Client: The target is a cupin domain-containing protein from Chloroflexota, possibly just one domain of it.

Target sequence: MQAFGDYTVVSHHEFPECSLRVLRLEPGQEVAPHYHAHCAQSYLALDGSVEVRVGEVRTVLAPGQAQRVPTGQVHGIRPVGGPATVLSVSVPPLRADDHFPIGAATGEVVSRE

Starting nanobody, numbered sequentially along the chain: EVQLVESGGGLVQAGESLRLSCAASGSVIGTNNSGWYRQPPGKQREGVAAIYSDGVTNYAESVKGRFAISKANAKNTVYLQMNSLRPEDTAVYYCKVKVGYVNYWGQGTQVTVSS

Co-folded model of the target and the binder:
């Protein structure tokens, strides 16, 4: 278990301009609520459907559909109607120290430690 | 530490039903995501059904309409009702509960569906 959430990183690609991640989410998995202080992210459903939460708004992405997450916005992802595969694009590249989890019960920021 | 104990597995004929139970130590079912996974013979473990902390459910396509996940928070238990079982449903079934960043797994219960 290496990620900040409960999912599989299928691939990770780092470029000077952006980070790309392909994530696999089984029923019961999720990218738990969190935010980034330095990058903006976009999520694009590749296979199956995903629910993307941005703040209090929940949007379901069918394959081919995308949702932008501005810098600083609390967001999370979970699969809907089965497992899903999603592309995450971070601009600028996602820094290892740029992931701030939110507590599941209270919405408080949770220390990684 | 969270301990999970599955029960309800067994040998059944195709078309029959089984109900699996997963009892958790401590009060973790109501506030955390829970799910059932299965490992068919010679295959990797796969997600079957989930119930998120907010009560929303999700199912693998292969079981949709036949299986139903539920929970009883007062009993710290999550259930999997498996109807219209098929030989392809034969697997070791595992309960999982995610608490924080830690996944807790049961030891598994065998379900065998003969044709």
């Amino acid at each position: 278990m290496q990620a900040f959430g409960d999912y599989t990183v299928v691939s990770h690609h780092e470029f000077p301009e952006c980070s790309l991640r392909v994530l696999r989410l089984e029923p019961g998995q999720e990218v738990a609520p969190h935010y980034h202080a330095h990058c903006a992210q976009s999520y694009l459903a590749l296979d199956g459907s995903v629910e993307v939460r941005v703040g209090e708004v929940r949007t379901v992405l069918a394959p081919g559909q995308a949702q932008r997450v501005p810098t600083g916005q609390v967001h999370g992802i979970r699969p809907v109607g089965g497992p899903a595969t999603v592309l995450s694009v971070s601009v600028p590249p996602l820094r290892a120290d740029d992931h701030f989890p939110i507590g599941a019960a209270t919405g408080e920021v949770v220390s990684r430690e | 530490e969270v301990q999970l104990v599955e029960s309800g597995g067994g040998l059944v004929q195709a078309g029959e039903s089984l109900r699996l139970s997963c009892a958790a130590s401590g009060s973790v079912i109501g506030t955390n995501n829970s799910g059932w996974y299965r490992q068919p013979p010679g295959k990797q473990r796969e997600g079957v059904a989930a119930i998120y902390s907010d009560g929303v459910t999700n199912y693998a396509e292969s079981v949709k309409g036949r299986f139903a996940i539920s929970k009883a928070n007062a009993k710290n238990t999550v259930y999997l009702q498996m109807n219209s079982l098929r030989p392809e449903d034969t697997a070791v079934y595992y309960c999982k509960v995610k608490v924080g960043y830690v996944n807790y797994w049961g030891q598994g219960t065998q379900v065998t569906v003969s044709s």

Consultant: Every structure and outcome here comes from comparing computed models, and nothing is measured.

Client: Give a verdict on the binder mutations S34->V + V56->M + N103->S: is predicted binding tighter, looser or the same?

Consultant: Tighter, so this candidate becomes the reference. In CDR2, V56 only grazes the target's R78, while the longer M56 rests against R78 and V80. Position 34 in CDR1 makes no lasting contact either way, and S103 in CDR3 gives up a hydrogen bond to the target's D6. Methionine's reach plausibly helps, but no mutation is isolated.

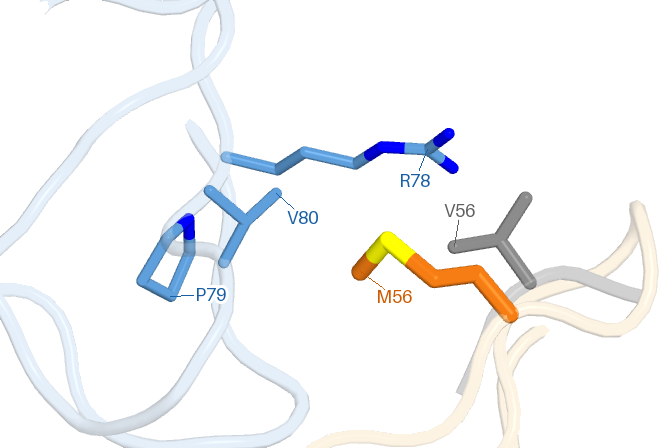
V56->M beside the target's R78, P79 and V80, with the old side chain gray, the new one orange and target residues blue. Only one of the repeated predictions is pictured each time, with dashes for its possible hydrogen bonds; the description keeps to bonds found in a majority of the models.

Client: If we swap in D54->W, does the modelled hold on the target change?

Consultant: Yes, it weakens sharply. D54 in CDR2 forms a salt bridge with the target's R78. Tryptophan replaces that charge with a bulky ring, and the model finds no convincing binding arrangement, suggesting that the charge pair matters, space is limited, or both.

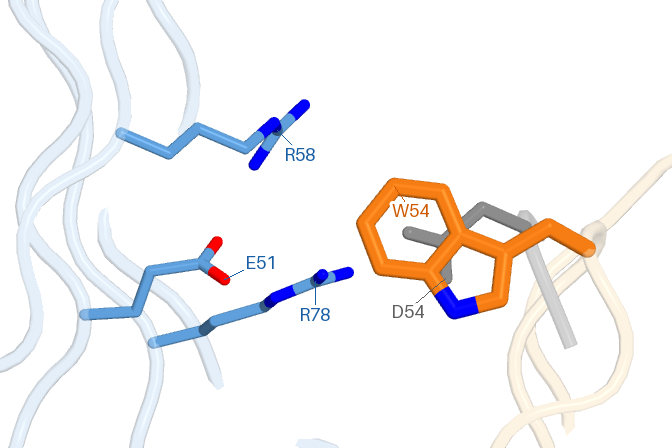
D54->W overlaid on the reference pose, near the target's E51, R58 and R78.

Client: Predicted gain, loss or no change from M56->G + Y101->I?

Consultant: A large loss. Glycine has no side chain to cover the target's R78 and V80. In CDR3, Y101 lies against the target's P101, whereas isoleucine only brushes Q2 and A3. Two packing contacts disappear together, so either could be responsible.

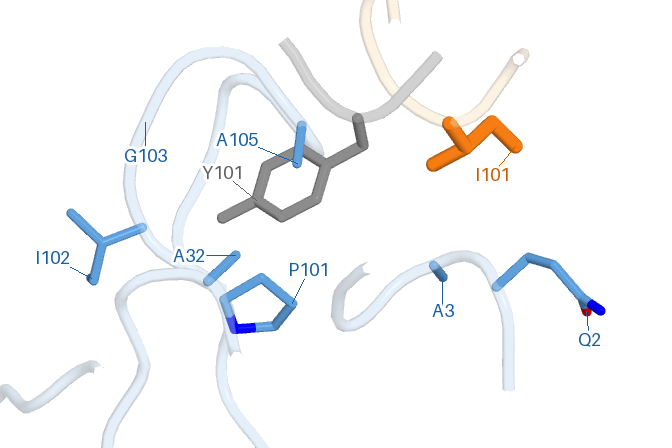
Y101->I with the target's Q2, A3, P101 and nearby residues.

Client: What is the predicted verdict on N58->S?

Consultant: Much looser. N58 in CDR2 nestles against the target's P27, V80 and G82 and hydrogen-bonds to the backbone of P79, G81 and G82. Serine keeps only the P27 contact and the G82 bond. It seems too short to replace an amide that can both donate and accept hydrogen bonds.

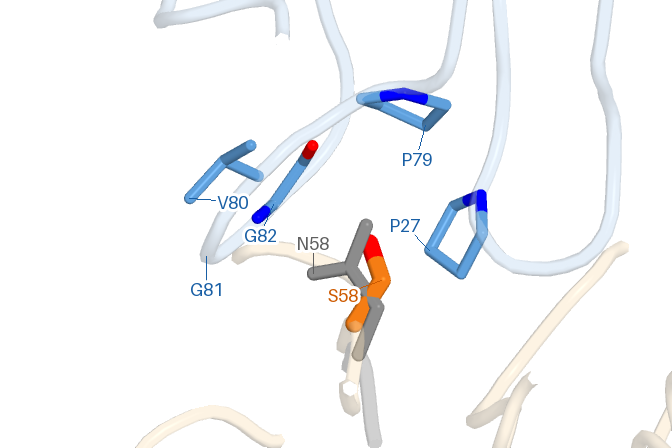
N58->S with the target's P27 and P79 through G82.

Client: Does the model hold on any differently with N58->E?

Consultant: Yes, far more weakly, with no reliable pose. Glutamate is longer and charged, and its side chain cannot donate hydrogen bonds to the target's backbone carbonyls. Together with serine, this suggests that the loop around the target's G81 suits asparagine's particular size and chemistry.

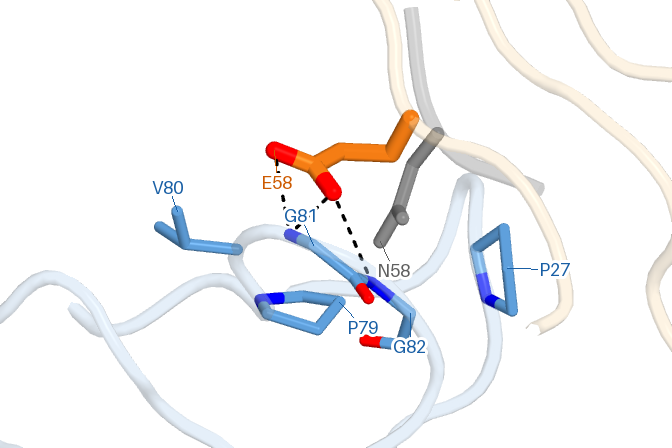
N58->E with the target's P27 and P79 through G82.

Client: Is K98->R a predicted gain, loss or no change?

Consultant: A gain, and it joins the reference. K98 in CDR3 already lies against the target's D6 and forms a salt bridge with it. Arginine keeps both and adds a hydrogen bond to the backbone of G5, probably because its broad tip offers more donors. The binder's A50, K64 and Y101 also pick up packing, against P27, G81 and F4 respectively.

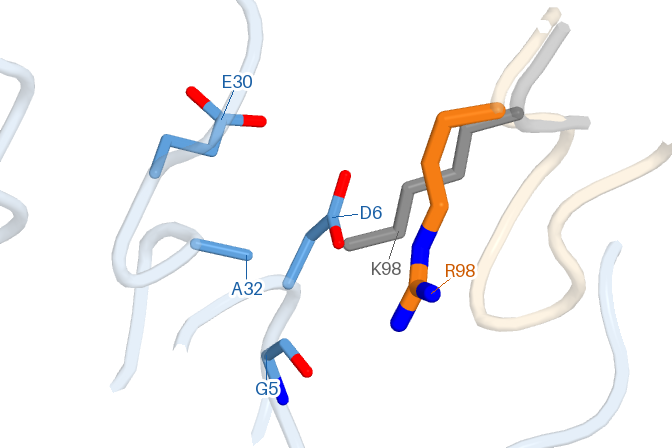
K98->R with the target's G5, D6, E30 and A32.

Client: Is N33->D + Y52->I modelled as tighter, looser or the same?

Consultant: Much looser, without a trustworthy pose. N33 in CDR1 hydrogen-bonds to the target's E30, where aspartate would set one negative charge against another. Y52 in CDR2 bonds to the backbone of the target's G28 and Q29 and leans on both and on R78. Isoleucine lacks its hydroxyl and flat ring. Either mutation might do the damage.

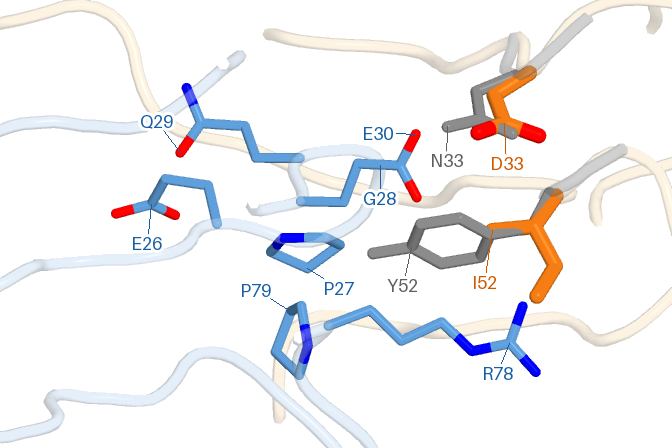
Y52->I + N33->D overlaid on the reference pose, near the target's E26 through E30, R78 and P79.

Client: Would M56->W alter the predicted grip?

Consultant: Yes, it loosens greatly. Tryptophan still covers the target's R78 and V80, but the binder's N58 stops packing against G82, and its K64 loses both packing and a hydrogen bond at G81. The rigid ring may disturb neighbouring contacts that flexible methionine accommodates.

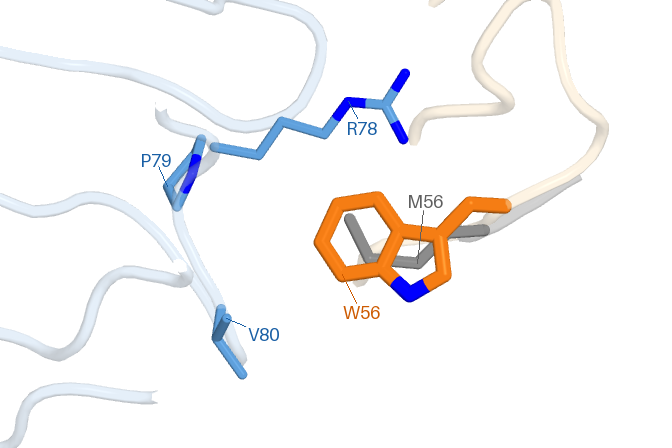
M56->W with the target's R78, P79 and V80.

Client: Gain, loss or no change in the prediction for V99->M?

Consultant: Essentially no change, and the reference keeps valine. Neither side chain at this CDR3 position engages the target consistently. The binder's Y101 gains a contact with A104 and its K64 loses one with G81, to no clear net effect.

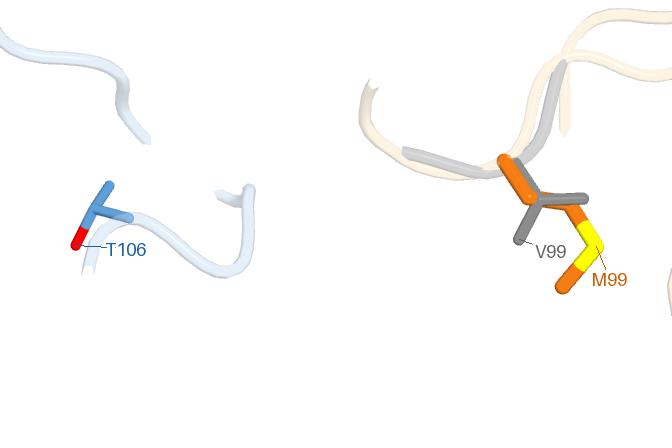
V99->M with the target's T106.

Client: And the computed verdict on N32->S?

Consultant: About the same, so N32 stays. Neither asparagine nor serine at this CDR1 position keeps in touch with the target, so there is apparently little to gain or lose by the exchange.

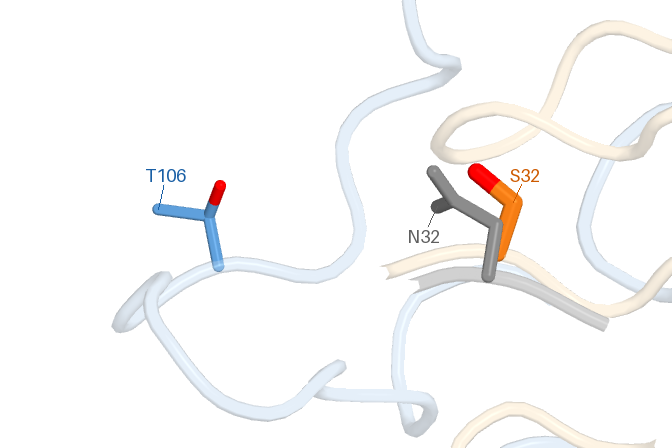
N32->S with the target's T106.

Client: With N32->Q + Y52->W, is the binder expected to hold on differently?

Consultant: Yes, much less well. Position 32 still has no lasting contact. Tryptophan at 52 sits against the target's G28 and R78 but loses tyrosine's backbone hydrogen bonds and its packing on Q29. The binder's N33 also trades its bond to E30 for one to G28, and N58 loses contacts. The missing hydroxyl and larger ring are the likelier cause, though they are not isolated.

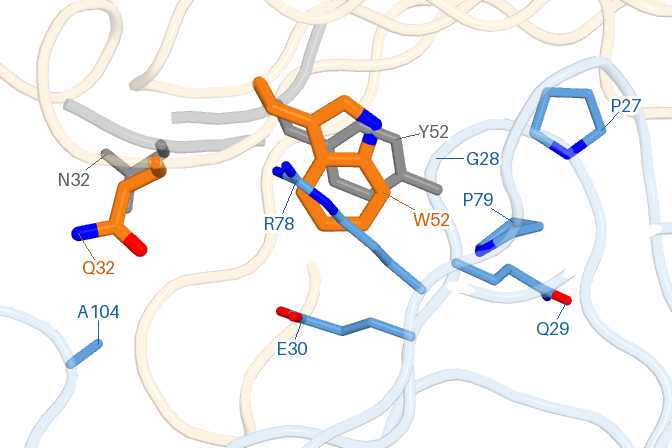
Y52->W + N32->Q with the target's P27 through E30, R78, P79 and A104.

Client: Does Y59->Q + S103->H give a modelled gain, loss or no change?

Consultant: A large loss. Position 59 in CDR2 only skims the target around P27 and G82, and 103 only skims D6, before and after. The binder's R98 gains a salt bridge with E30, while its Y52, N58 and K64 each lose a contact. The mutated residues' own contacts don't explain so large a drop.

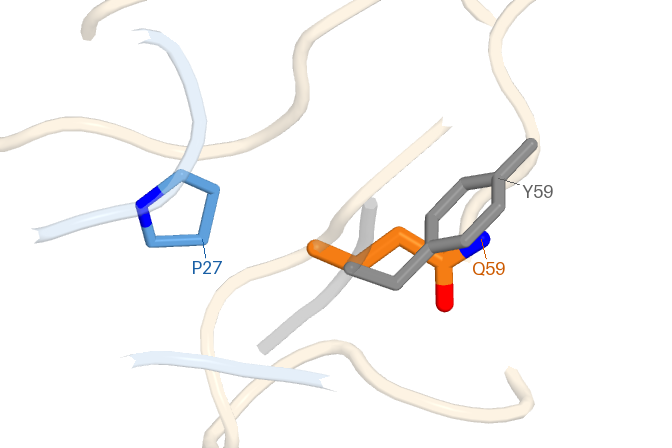
Y59->Q with the target's P27.

Client: Tighter, looser or the same in the model for A50->F + D54->Y + Y59->G?

Consultant: Far looser, and no dependable pose emerges. A50 in CDR2 fits against the target's P27, where phenylalanine may be too big. Tyrosine at 54 removes the salt bridge to the target's R78, and glycine at 59 may make the backbone floppier. Their shares cannot be separated.

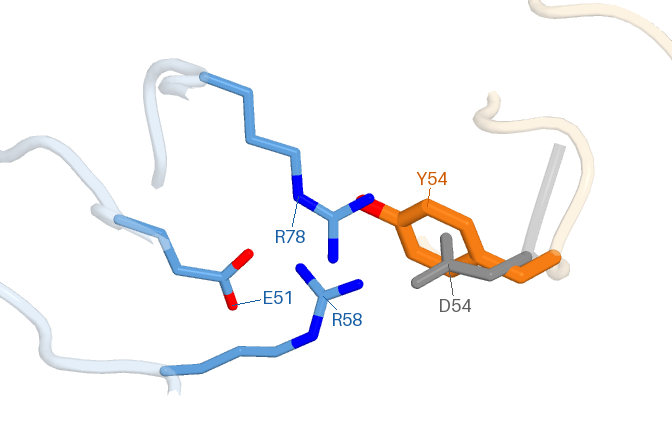
D54->Y overlaid on the reference pose, near the target's E51, R58 and R78.

Client: If we swap in Y52->R + R98->N, does the predicted hold change?

Consultant: Yes, it drops steeply, leaving no credible pose. Arginine at 52 removes the ring lying on the target's G28 and Q29 and would bring a positive charge near R78. Asparagine at 98 cannot form the salt bridge to the target's D6. Both are plausible causes.

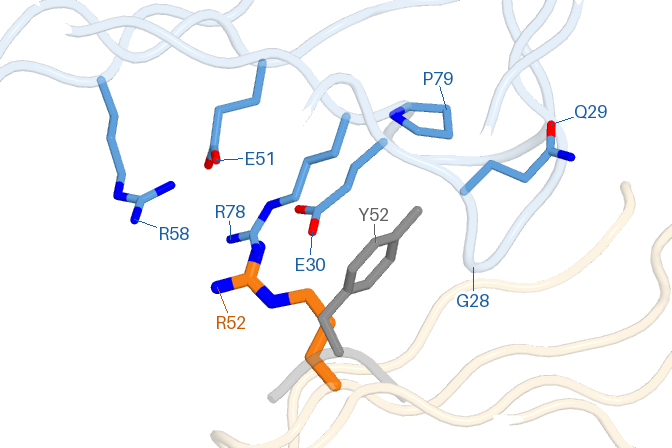
Y52->R overlaid on the reference pose, near the target's G28, Q29, R78 and surrounding residues.

Client: Expected gain, loss or no change from D54->E + Y59->S + G100->T?

Consultant: A loss. Glutamate preserves the salt bridge with the target's R78, S59 makes a backbone-to-backbone hydrogen bond with G82, and position 100 in CDR3 has no regular contact either way. These contacts don't account for the decline, but keeping the charge pair evidently doesn't guarantee the same fit.

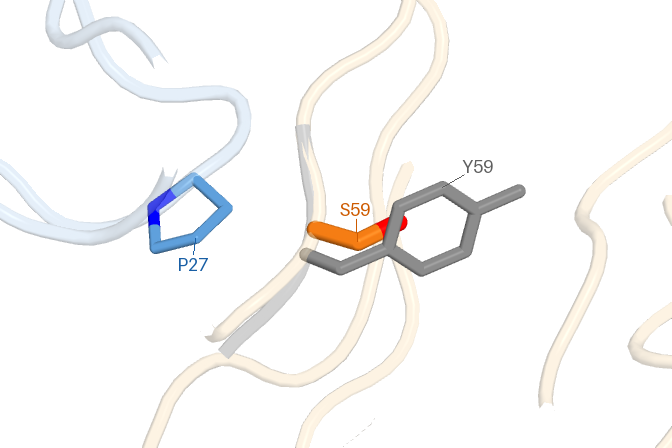
Y59->S with the target's P27.

Client: What verdict does the model give Y59->I + R98->E?

Consultant: Much looser. Isoleucine at 59 is as peripheral as tyrosine. Glutamate at 98 still lies against the target's D6, but a like charge replaces the salt bridge, and the bond to G5 goes. The binder's M56 and K64 also lose contacts. Repulsion is the natural suspect, although position 59 may contribute.

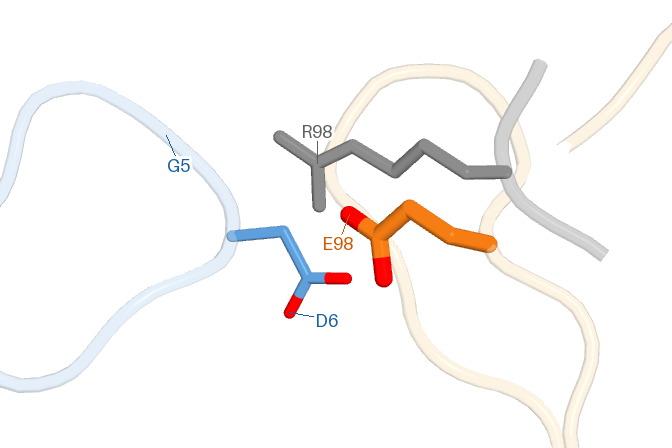
R98->E with the target's G5 and D6.

Client: Does D54->W change the predicted hold now that the reference carries R98?

Consultant: Yes, it again weakens sharply, with no convincing pose. The added bond to the target's G5 apparently cannot make up for putting a bulky neutral ring in place of the acid paired with R78.

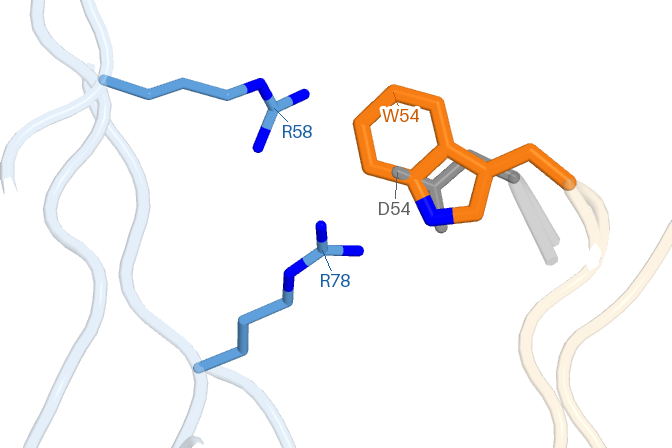
D54->W overlaid on the reference pose, near the target's R58 and R78.

Client: Gain, loss or no change predicted for N33->Q?

Consultant: A loss. The longer amide leaves the target's E30 to touch G28 and bond to its backbone. The binder's Y37 and K96 also gain bonds to G28, while A50, Y52 and K64 lose packing. The extra length seems to shift the fit, and the new bonds don't compensate.

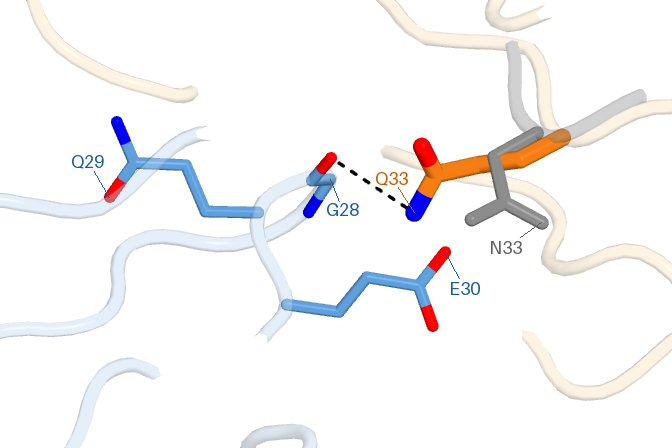
N33->Q with the target's G28, Q29 and E30.

Client: Give a verdict on K96->G + V102->I: is modelled binding tighter, looser or the same?

Consultant: Tighter, and both CDR3 mutations are kept. Glycine gives up lysine's salt bridge to the target's D6 and only brushes F4, while binder position 102 has no lasting contact either way. In the framework, Y37 now meets the target's F4 and hydrogen-bonds to Q29, and R45 reaches M1, although N58, K64 and R98 each lose a contact. Removing lysine may make room for the target's N-terminal segment, but isoleucine's part cannot be excluded.

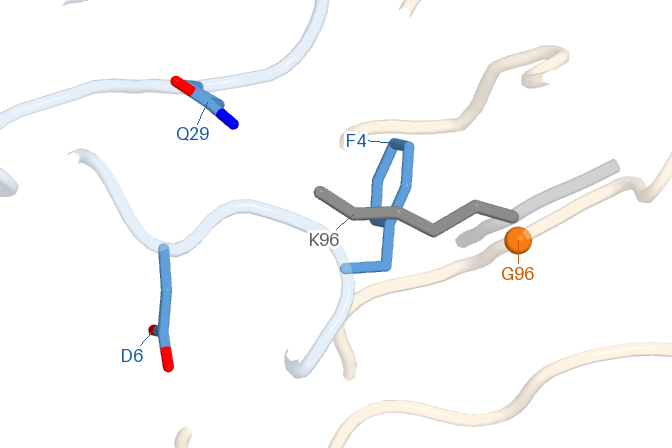
K96->G with the target's F4, D6 and Q29.

Client: Which design is best overall?

Consultant: This one, carrying S34->V + V56->M + K96->G + K98->R + V102->I + N103->S. Its predicted binding is far better than the start's, and the model is confident in its interface.

Final sequence: EVQLVESGGGLVQAGESLRLSCAASGSVIGTNNVGWYRQPPGKQREGVAAIYSDGMTNYAESVKGRFAISKANAKNTVYLQMNSLRPEDTAVYYCGVRVGYISYWGQGTQVTVSS

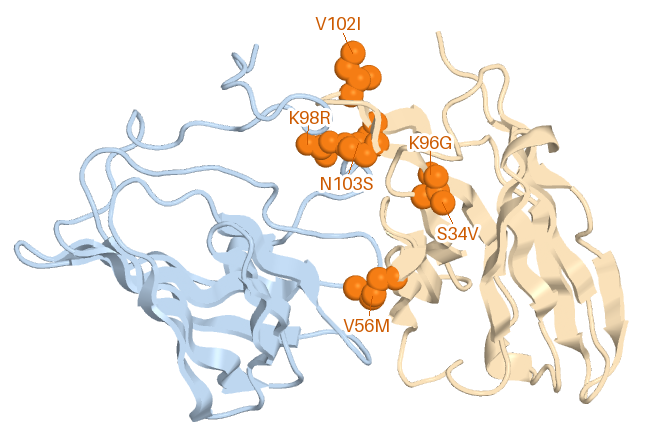
The final complex, with the target pale blue, the binder pale orange and side chains that differ from the start as orange spheres.

Client: What does this target want from a binder?

Consultant: The predictions favor a close fit of CDR2 to the target's P27 through Q29 and R78 through G82. That means a small A50 against P27, tyrosine at 52 for packing and backbone bonds, aspartate at 54 opposite R78, flexible methionine at 56 over R78 and V80, and asparagine at 58 bonding to the backbone. In CDR1, they favor the short amide of N33 facing the target's E30.

Along the target's N-terminal segment, they favor arginine at 98 opposite D6, with the binder's Y37, R45, S103 and W105 gathered around M1 through F4, possibly helped by glycine at 96. The binder's Y101 adds packing on the target's P101 and R112.

They argue against tryptophan at 54 or 56, serine or glutamate at 58, and glutamine at 33. The evidence against replacing Y52 or Y59, or placing like charges opposite the target's D6 and E30, is less certain because it comes from combined mutations. The single swaps at binder positions 32 and 99 make little predicted difference.